# Designing a minibinder for a putative pre-16S rRNA nuclease

Our target is a putative pre-16S rRNA nuclease from Planctomycetia, possibly one domain of it, and our binder has 93 residues.

Target sequence: MSEPQQTLPSIGRLAGLDYGSARIGIAICDPSQTWISPLETYSRRNAKLDGEFFGRLVEEEALVGFVVGLPIHCDGKESQKSAEARSFGTWLTDLTGLPVVLFDERFTTSEARQLLAQHAGSGKKKRKKLDGLAAHLILSHFLDSSRQQLSQNDALDR

Starting design: NKSKARIKIAIYFLKALKKGDKGFIEYLIKKIEKAVKKGNLILASLFFQLLEIAGDEYPLSKKEKNKLIKIIKRLFKEKQHDVAIEILDFLLN

Folding the sequences together gives this model.
Amino acid sequence: MSEPQQTLPSIGRLAGLDYGSARIGIAICDPSQTWISPLETYSRRNAKLDGEFFGRLVEEEALVGFVVGLPIHCDGKESQKSAEARSFGTWLTDLTGLPVVLFDERFTTSEARQLLAQHAGSGKKKRKKLDGLAAHLILSHFLDSSRQQLSQNDALDR
Amino acid sequence: NKSKARIKIAIYFLKALKKGDKGFIEYLIKKIEKAVKKGNLILASLFFQLLEIAGDEYPLSKKEKNKLIKIIKRLFKEKQHDVAIEILDFLLN
Repeated sequence: MSEPQQTLPSIGRLAGLDYGSARIGIAICDPSQTWISPLETYSRRNAKLDGEFFGRLVEEEALVGFVVGLPIHCDGKESQKSAEARSFGTWLTDLTGLPVVLFDERFTTSEARQLLAQHAGSGKKKRKKLDGLAAHLILSHFLDSSRQQLSQNDALDR
Repeated sequence: NKSKARIKIAIYFLKALKKGDKGFIEYLIKKIEKAVKKGNLILASLFFQLLEIAGDEYPLSKKEKNKLIKIIKRLFKEKQHDVAIEILDFLLN
């Protein structure tokens, strides 16, 4: 049985989220989904304040969906962080009414994550920009998957 | 595939940043220009974000700034105004 495809609108701004228990790195794309920019790193507080932040983000950026990274271990083992990311994704859908895709990061190399972690101890400014890089990679990976499916459909039309 | 290539680019950048190798700045600018010319703006945005991170530690030379100005002018001509303004804002700050 094939899994249902996880899809988001192909037009409109999407936000890519690098989930963490203390911080969430955020990147956003333009409405045509062709350029990704870092937006900010959100320091988590409580459900009420977090809800106000993401609700405001949806309105201010006119978001049409979210991509949340699932930090599964390279050997496929579910982590506490991936379970938390799944719960966060459900909460975000309930809060915003927008579609949320949980995007599997199992094939992100542990080397890249270790290097990002090594730089996370530098300074607050550098750490915030590096959090945005992780969110960028999550969002760009999702968009590549969507563009590849679209390209295959176009080839079939010809 | 493309996801593996982007991860490899990020690994290369993070290693170069740790070593303090300034040569990667010109590499990033060349890659931004090439990606923009090919219309691969998602890839260009990755290289630009890496350049932004590097710019906090390594000021750009006048030659490097001039190369970015050429990219900005091309983006304006191609009606990619928001992208061009984002890169311009980086140069001004």

The binder's first helix lies along the target's E111, L115, H119 and H141. Its third helix runs from the target's W35 loop, past H136 and L133, to K129, and its fifth also reaches W35.

All structures and outcomes here come from computation, not experiment. Each round makes replacements in the binder and compares the result with the working design, the best so far.

## 1. L46I and E57Q

Q: Should L46I with E57Q be avoided?

A: Yes, predicted binding drops sharply. In helix 3, L46 packs against target H136 and L137, and E57 forms a salt bridge with target K126. The variant has no reliable pose. Altered branching or lost charge could be responsible, and we keep the starting design.

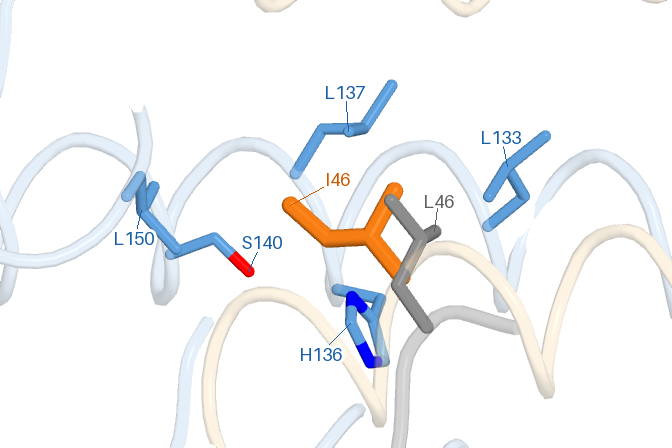
L46I beside target H136 and L137, with the old side chain gray, the new one orange and target residues blue. Dashes in these pictures mark polar contacts in a single prediction; the text goes by what most predictions agree on, which may be fewer bonds.

## 2. A44F and I53E

Q: Is A44F with I53E a gain in affinity?

A: No, modelled affinity falls steeply. A44 rests against target W35, and I53 against target K129 and L130. Phenylalanine may crowd the first site, or glutamate suit the second poorly, but without a dependable pose we cannot tell.

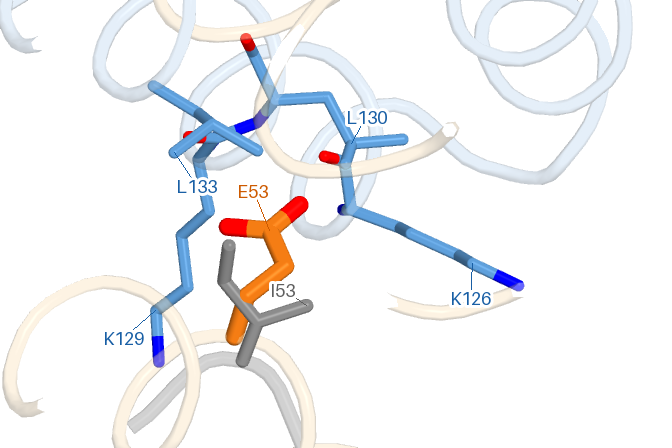
I53E, overlaid on the earlier pose, near target K129 and L130.

## 3. L17Y and K18Q

Q: Are L17Y and K18Q deleterious to binding?

A: No, the pair is predicted to be advantageous. In helix 1, Y17 keeps leucine's contacts with target H119 and K126, while Q18 trades a hydrogen bond to target Q118 for packing against H119. A broader ring, or one less positive charge near target lysines, may help. Both enter the working design, with the credit undivided.

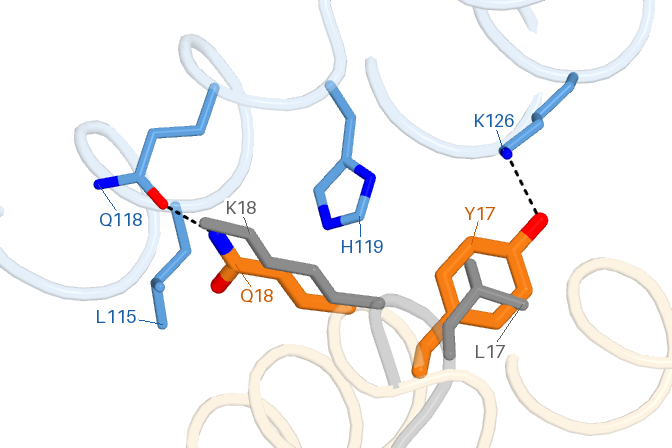
L17Y and K18Q with target Q118, H119 and K126.

## 4. L41W and E57L

Q: With L41W and E57L, is binding stronger or weaker?

A: Much weaker, by prediction. L41 lies against target T34 and W35, where tryptophan may be too bulky, and leucine at 57 cannot form the salt bridge to target K126. No trustworthy pose emerges. Both pairs that remove E57 fare badly, though neither isolates it.

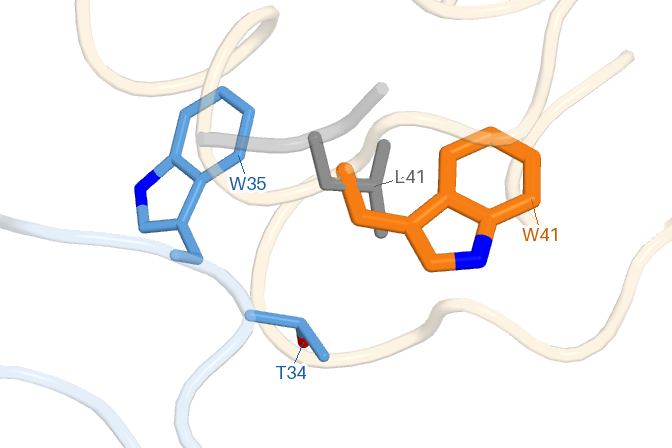
L41W, overlaid on the earlier pose, beside target T34 and W35.

## 5. L46M

Q: Should we avoid L46M?

A: Yes, computed binding drops. Methionine still meets target H136 and L137 and adds a backbone hydrogen bond to H136, while binder I7 shifts from target T108 to F107. The contacts do not explain the loss; perhaps leucine's shape simply fits better.

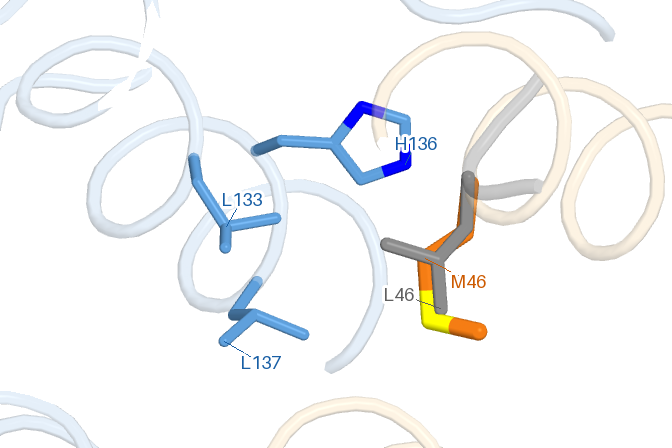
L46M near target L133, H136 and L137.

## 6. S45T and F48Q

Q: Does S45T with F48Q gain affinity?

A: No, it greatly reduces predicted affinity. Both original residues lean on target W35, and S45 also touches target I36 and hydrogen-bonds to its backbone. The variant cannot be placed with confidence. Threonine's extra methyl may crowd the site, or the aromatic ring may be missed.

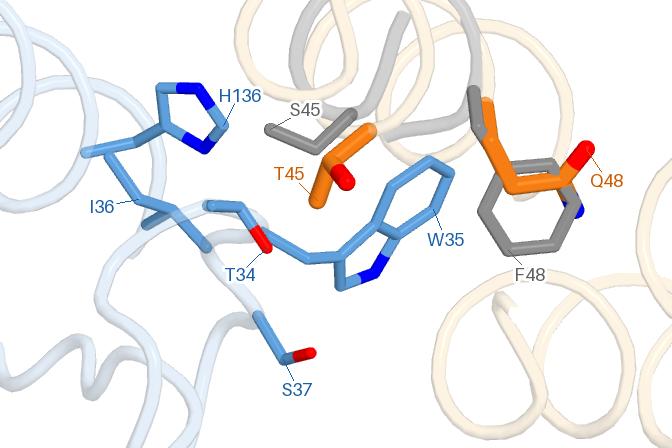
S45T and F48Q, overlaid on the earlier pose, around target W35 and I36.

## 7. S45N and F48Y

Q: Are S45N and F48Y deleterious?

A: Yes, they are predicted to be. Both keep the old contacts, and N45 also reaches target H136. Despite some gains elsewhere, binder L41 loses its packing on target T34, and I42 its backbone hydrogen bond there. The larger side chains may lift helix 3 off this loop.

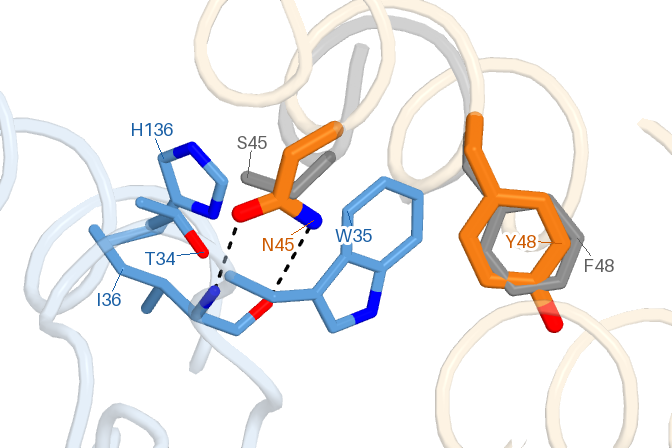
S45N and F48Y with target T34, W35, I36 and H136.

## 8. I53Y

Q: Pick the word for I53Y's binding: stronger or weaker?

A: Weaker, in the model. Tyrosine hydrogen-bonds to the backbone of target K129 and L133 and packs against both. However, it gives up target L130, and binder Q49 loses L133. The new bonds apparently do not repay the disturbed packing.

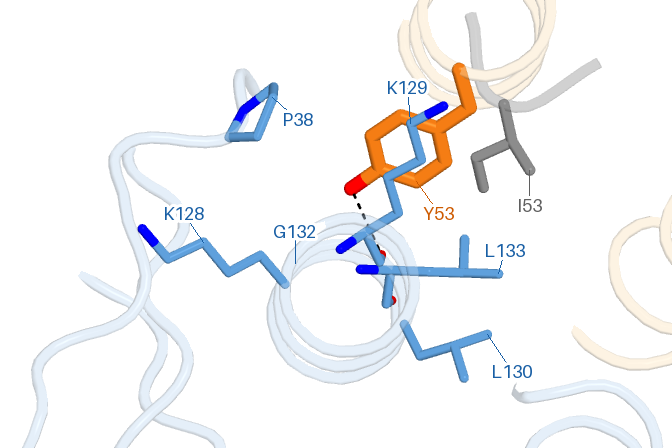
I53Y among target K129, L130 and L133.

## 9. R6V

Q: Should R6V be avoided?

A: Yes, expected binding drops. From helix 1, R6 lies against target S140 and forms a salt bridge with D144. Valine, short and uncharged, only grazes target L137 and S140, so the lost bridge is the likely cost.

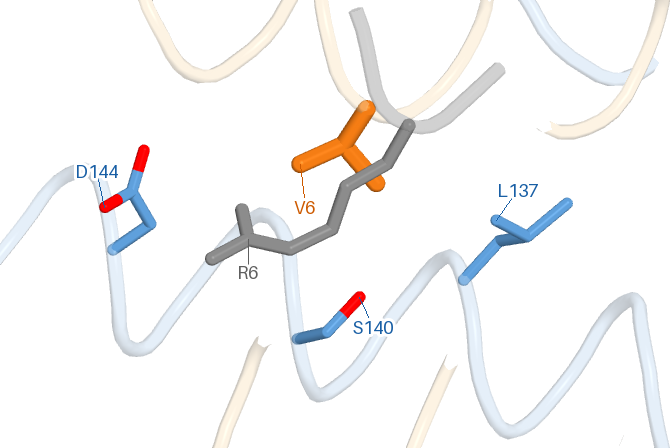
R6V near target L137, S140 and D144.

## 10. K15V

Q: Is K15V a gain-of-affinity replacement?

A: No, it reduces computed affinity. Here K15 only brushes target L115, and valine makes no lasting contact; binder E86 also loses its packing on target W35. Lysine's salt bridge to target E111 in the starting model suggests that charge matters, and valine also suits helices less well.

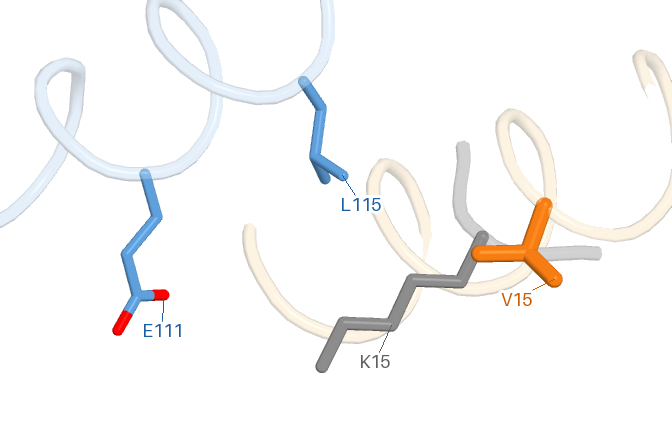
K15V opposite target E111 and L115.

## 11. K2R and K38A

Q: Do K2R and K38A harm binding?

A: No, they are predicted to be neutral. Arginine keeps the charge at the start of helix 1 but touches target D144 more lightly. Binder position 38, in helix 2, has no persistent target contact either way. We adopt neither.

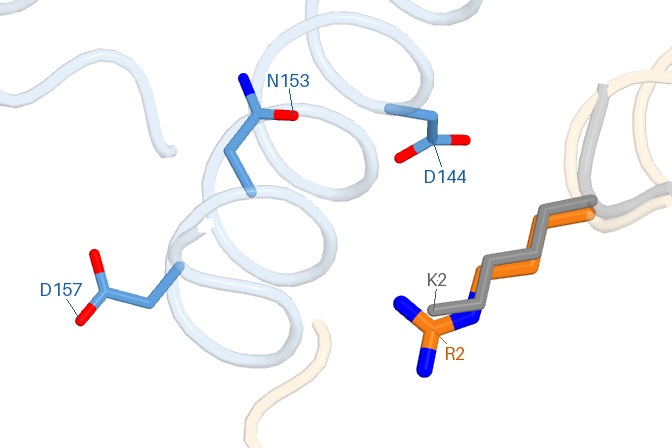
K2R near target D144.

## 12. I42L

Q: Is binding stronger or weaker with I42L?

A: Stronger, by prediction. Early in helix 3, leucine keeps the backbone hydrogen bond to target T34 and the contact with L143, but packs against I36 instead of T34 and S140. Branching farther from the backbone plausibly fits this hydrophobic pair better. Although binder Q49 loses target L133, L42 joins the working design.

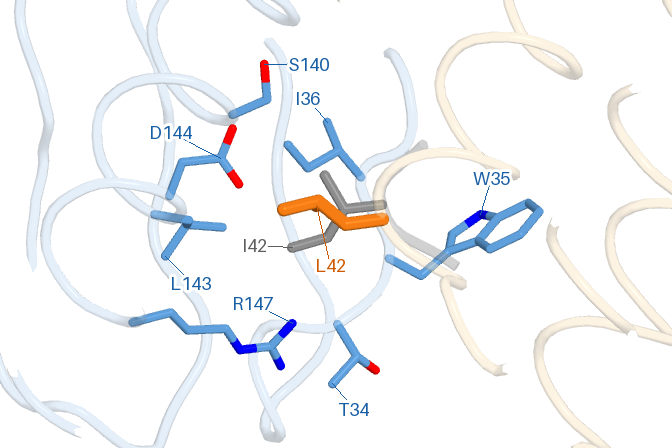
I42L with target T34, I36, S140 and L143.

## 13. Q49H and Q80R

Q: Should Q49H with Q80R be avoided?

A: No, it boosts predicted binding. H49 retains the contacts with target P38 and H136, including the hydrogen bond to H136. It swaps a hydrogen bond to target G132 for packing and regains L133. In a binder loop, Q80 had no stable contact, whereas R80 forms a salt bridge with target D30 and a hydrogen bond to T34. Either replacement could outweigh binder D82's new, unfavorable closeness to D30, and we carry both forward.

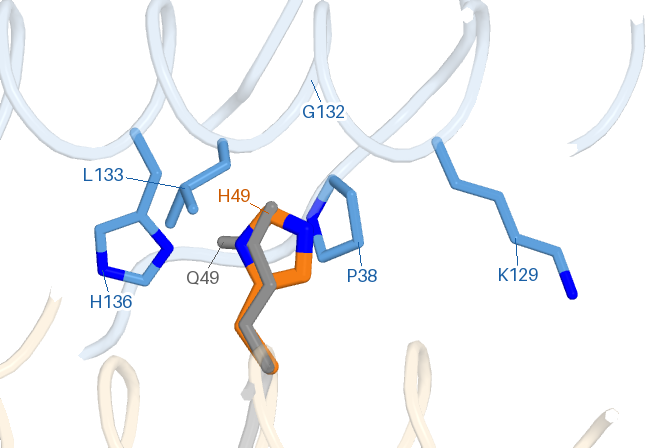
Q49H among target P38, G132, L133 and H136.

## 14. Y17E and L46N

Q: Does Y17E with L46N improve affinity?

A: No, modelled affinity plunges. E17 loses tyrosine's contact with target K126, despite its complementary charge. N46 replaces packing on target H136 and L137 with hydrogen bonds to H136 and S140. The binder shifts, and helix 1 sheds contacts with target E111, L115 and H141. Polar groups seem a poor exchange for packing at one or both sites.

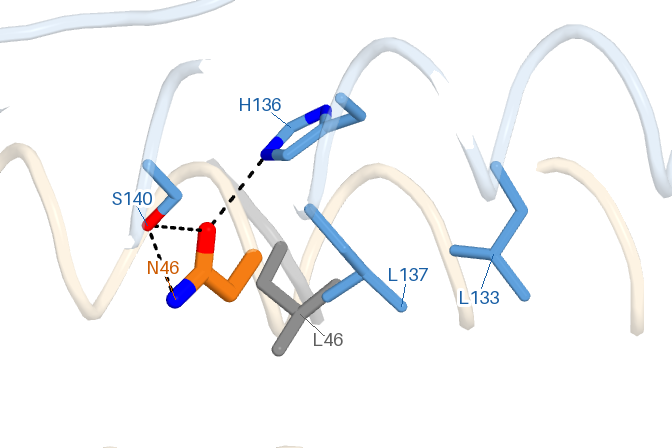
L46N near target H136, L137 and S140.

## 15. Q18P

Q: Is Q18P deleterious?

A: No, its computed effect is neutral. Packing against target H119 dwindles to a faint touch. Proline usually disrupts helices, but may be tolerated this near the end of helix 1. We retain Q18.

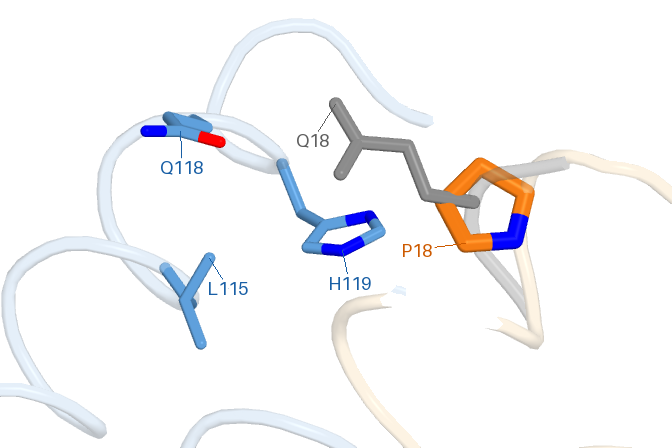
Q18P beside target Q118 and H119.

## 16. I11V and L42Q

Q: Stronger or weaker with I11V and L42Q?

A: Neither; predicted binding is about equal. In helix 1, the smaller V11 keeps target E111 and L115 but loses A112. Q42 preserves leucine's contacts and adds hydrogen bonds to target S140, D144 and R147. Gains and losses may cancel, and the working design stands.

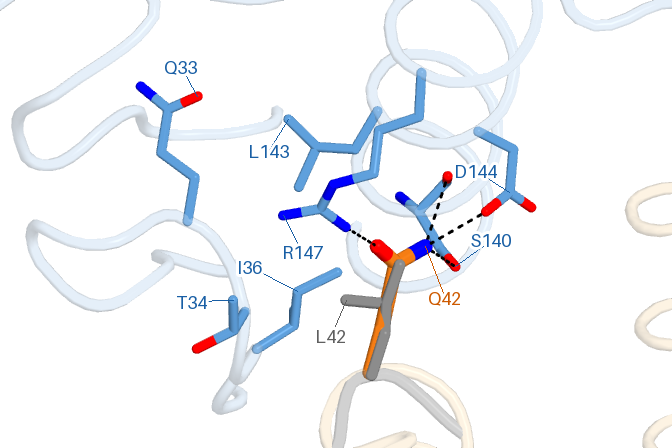
L42Q with target I36, S140, L143, D144 and R147.

## 17. R80L and V83I

Q: Should R80L with V83I be avoided?

A: Not necessarily; it is neutral in the model. L80 gives up the bonds to target D30 and T34, but binder D82 no longer sits close to D30. In helix 5, I83 meets target W35 as valine did. R80's bridge may therefore be dispensable, or its loss offset. We keep neither replacement.

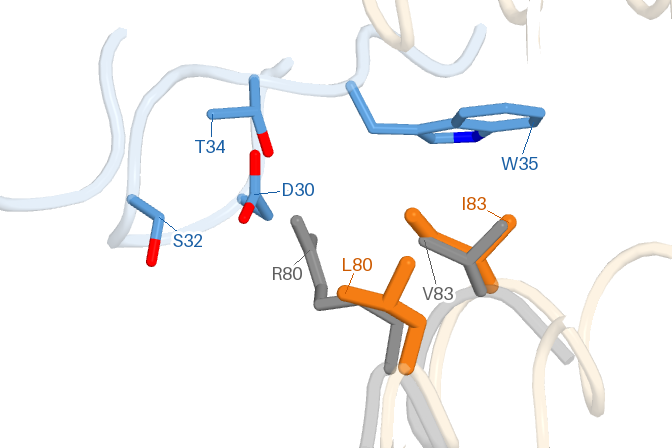
R80L and V83I near target D30, T34 and W35.

## What this target wants

The best design, from round 13, carries L17Y, K18Q, I42L, Q49H and Q80R. It has a confident modelled interface and is predicted to bind far better than the start.

Final design: NKSKARIKIAIYFLKAYQKGDKGFIEYLIKKIEKAVKKGNLLLASLFFHLLEIAGDEYPLSKKEKNKLIKIIKRLFKEKRHDVAIEILDFLLN

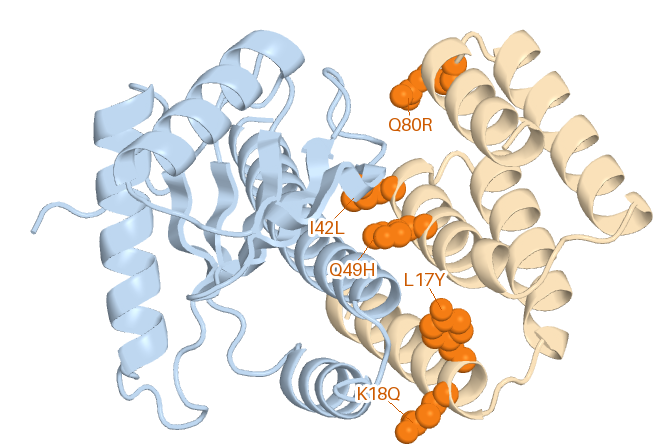
The final complex, with the target pale blue, the binder pale orange and changed side chains as orange spheres.

The predictions favor a closely fitted helix 3, with leucine at 42 against target I36 and L143, leucine at 46 against H136 and L137, and isoleucine over tyrosine at 53. Around target W35, they favor keeping L41, small A44 and S45, and aromatic F48, although these were only changed in pairs. Binder H49 and Y17 offer rings for packing, each adopted alongside another replacement.

On helix 1, I11 and L14 cover target L115, and the predictions favor positive side chains at 6 and 15, facing target D144 and E111. Keeping binder E57 is prudent, while positions 2, 18, 38, 80 and 83 appear more forgiving.

The models suggest avoiding extra bulk around target W35, the removal of helix 1's salt bridges, and hydrogen bonds gained at the expense of hydrophobic packing.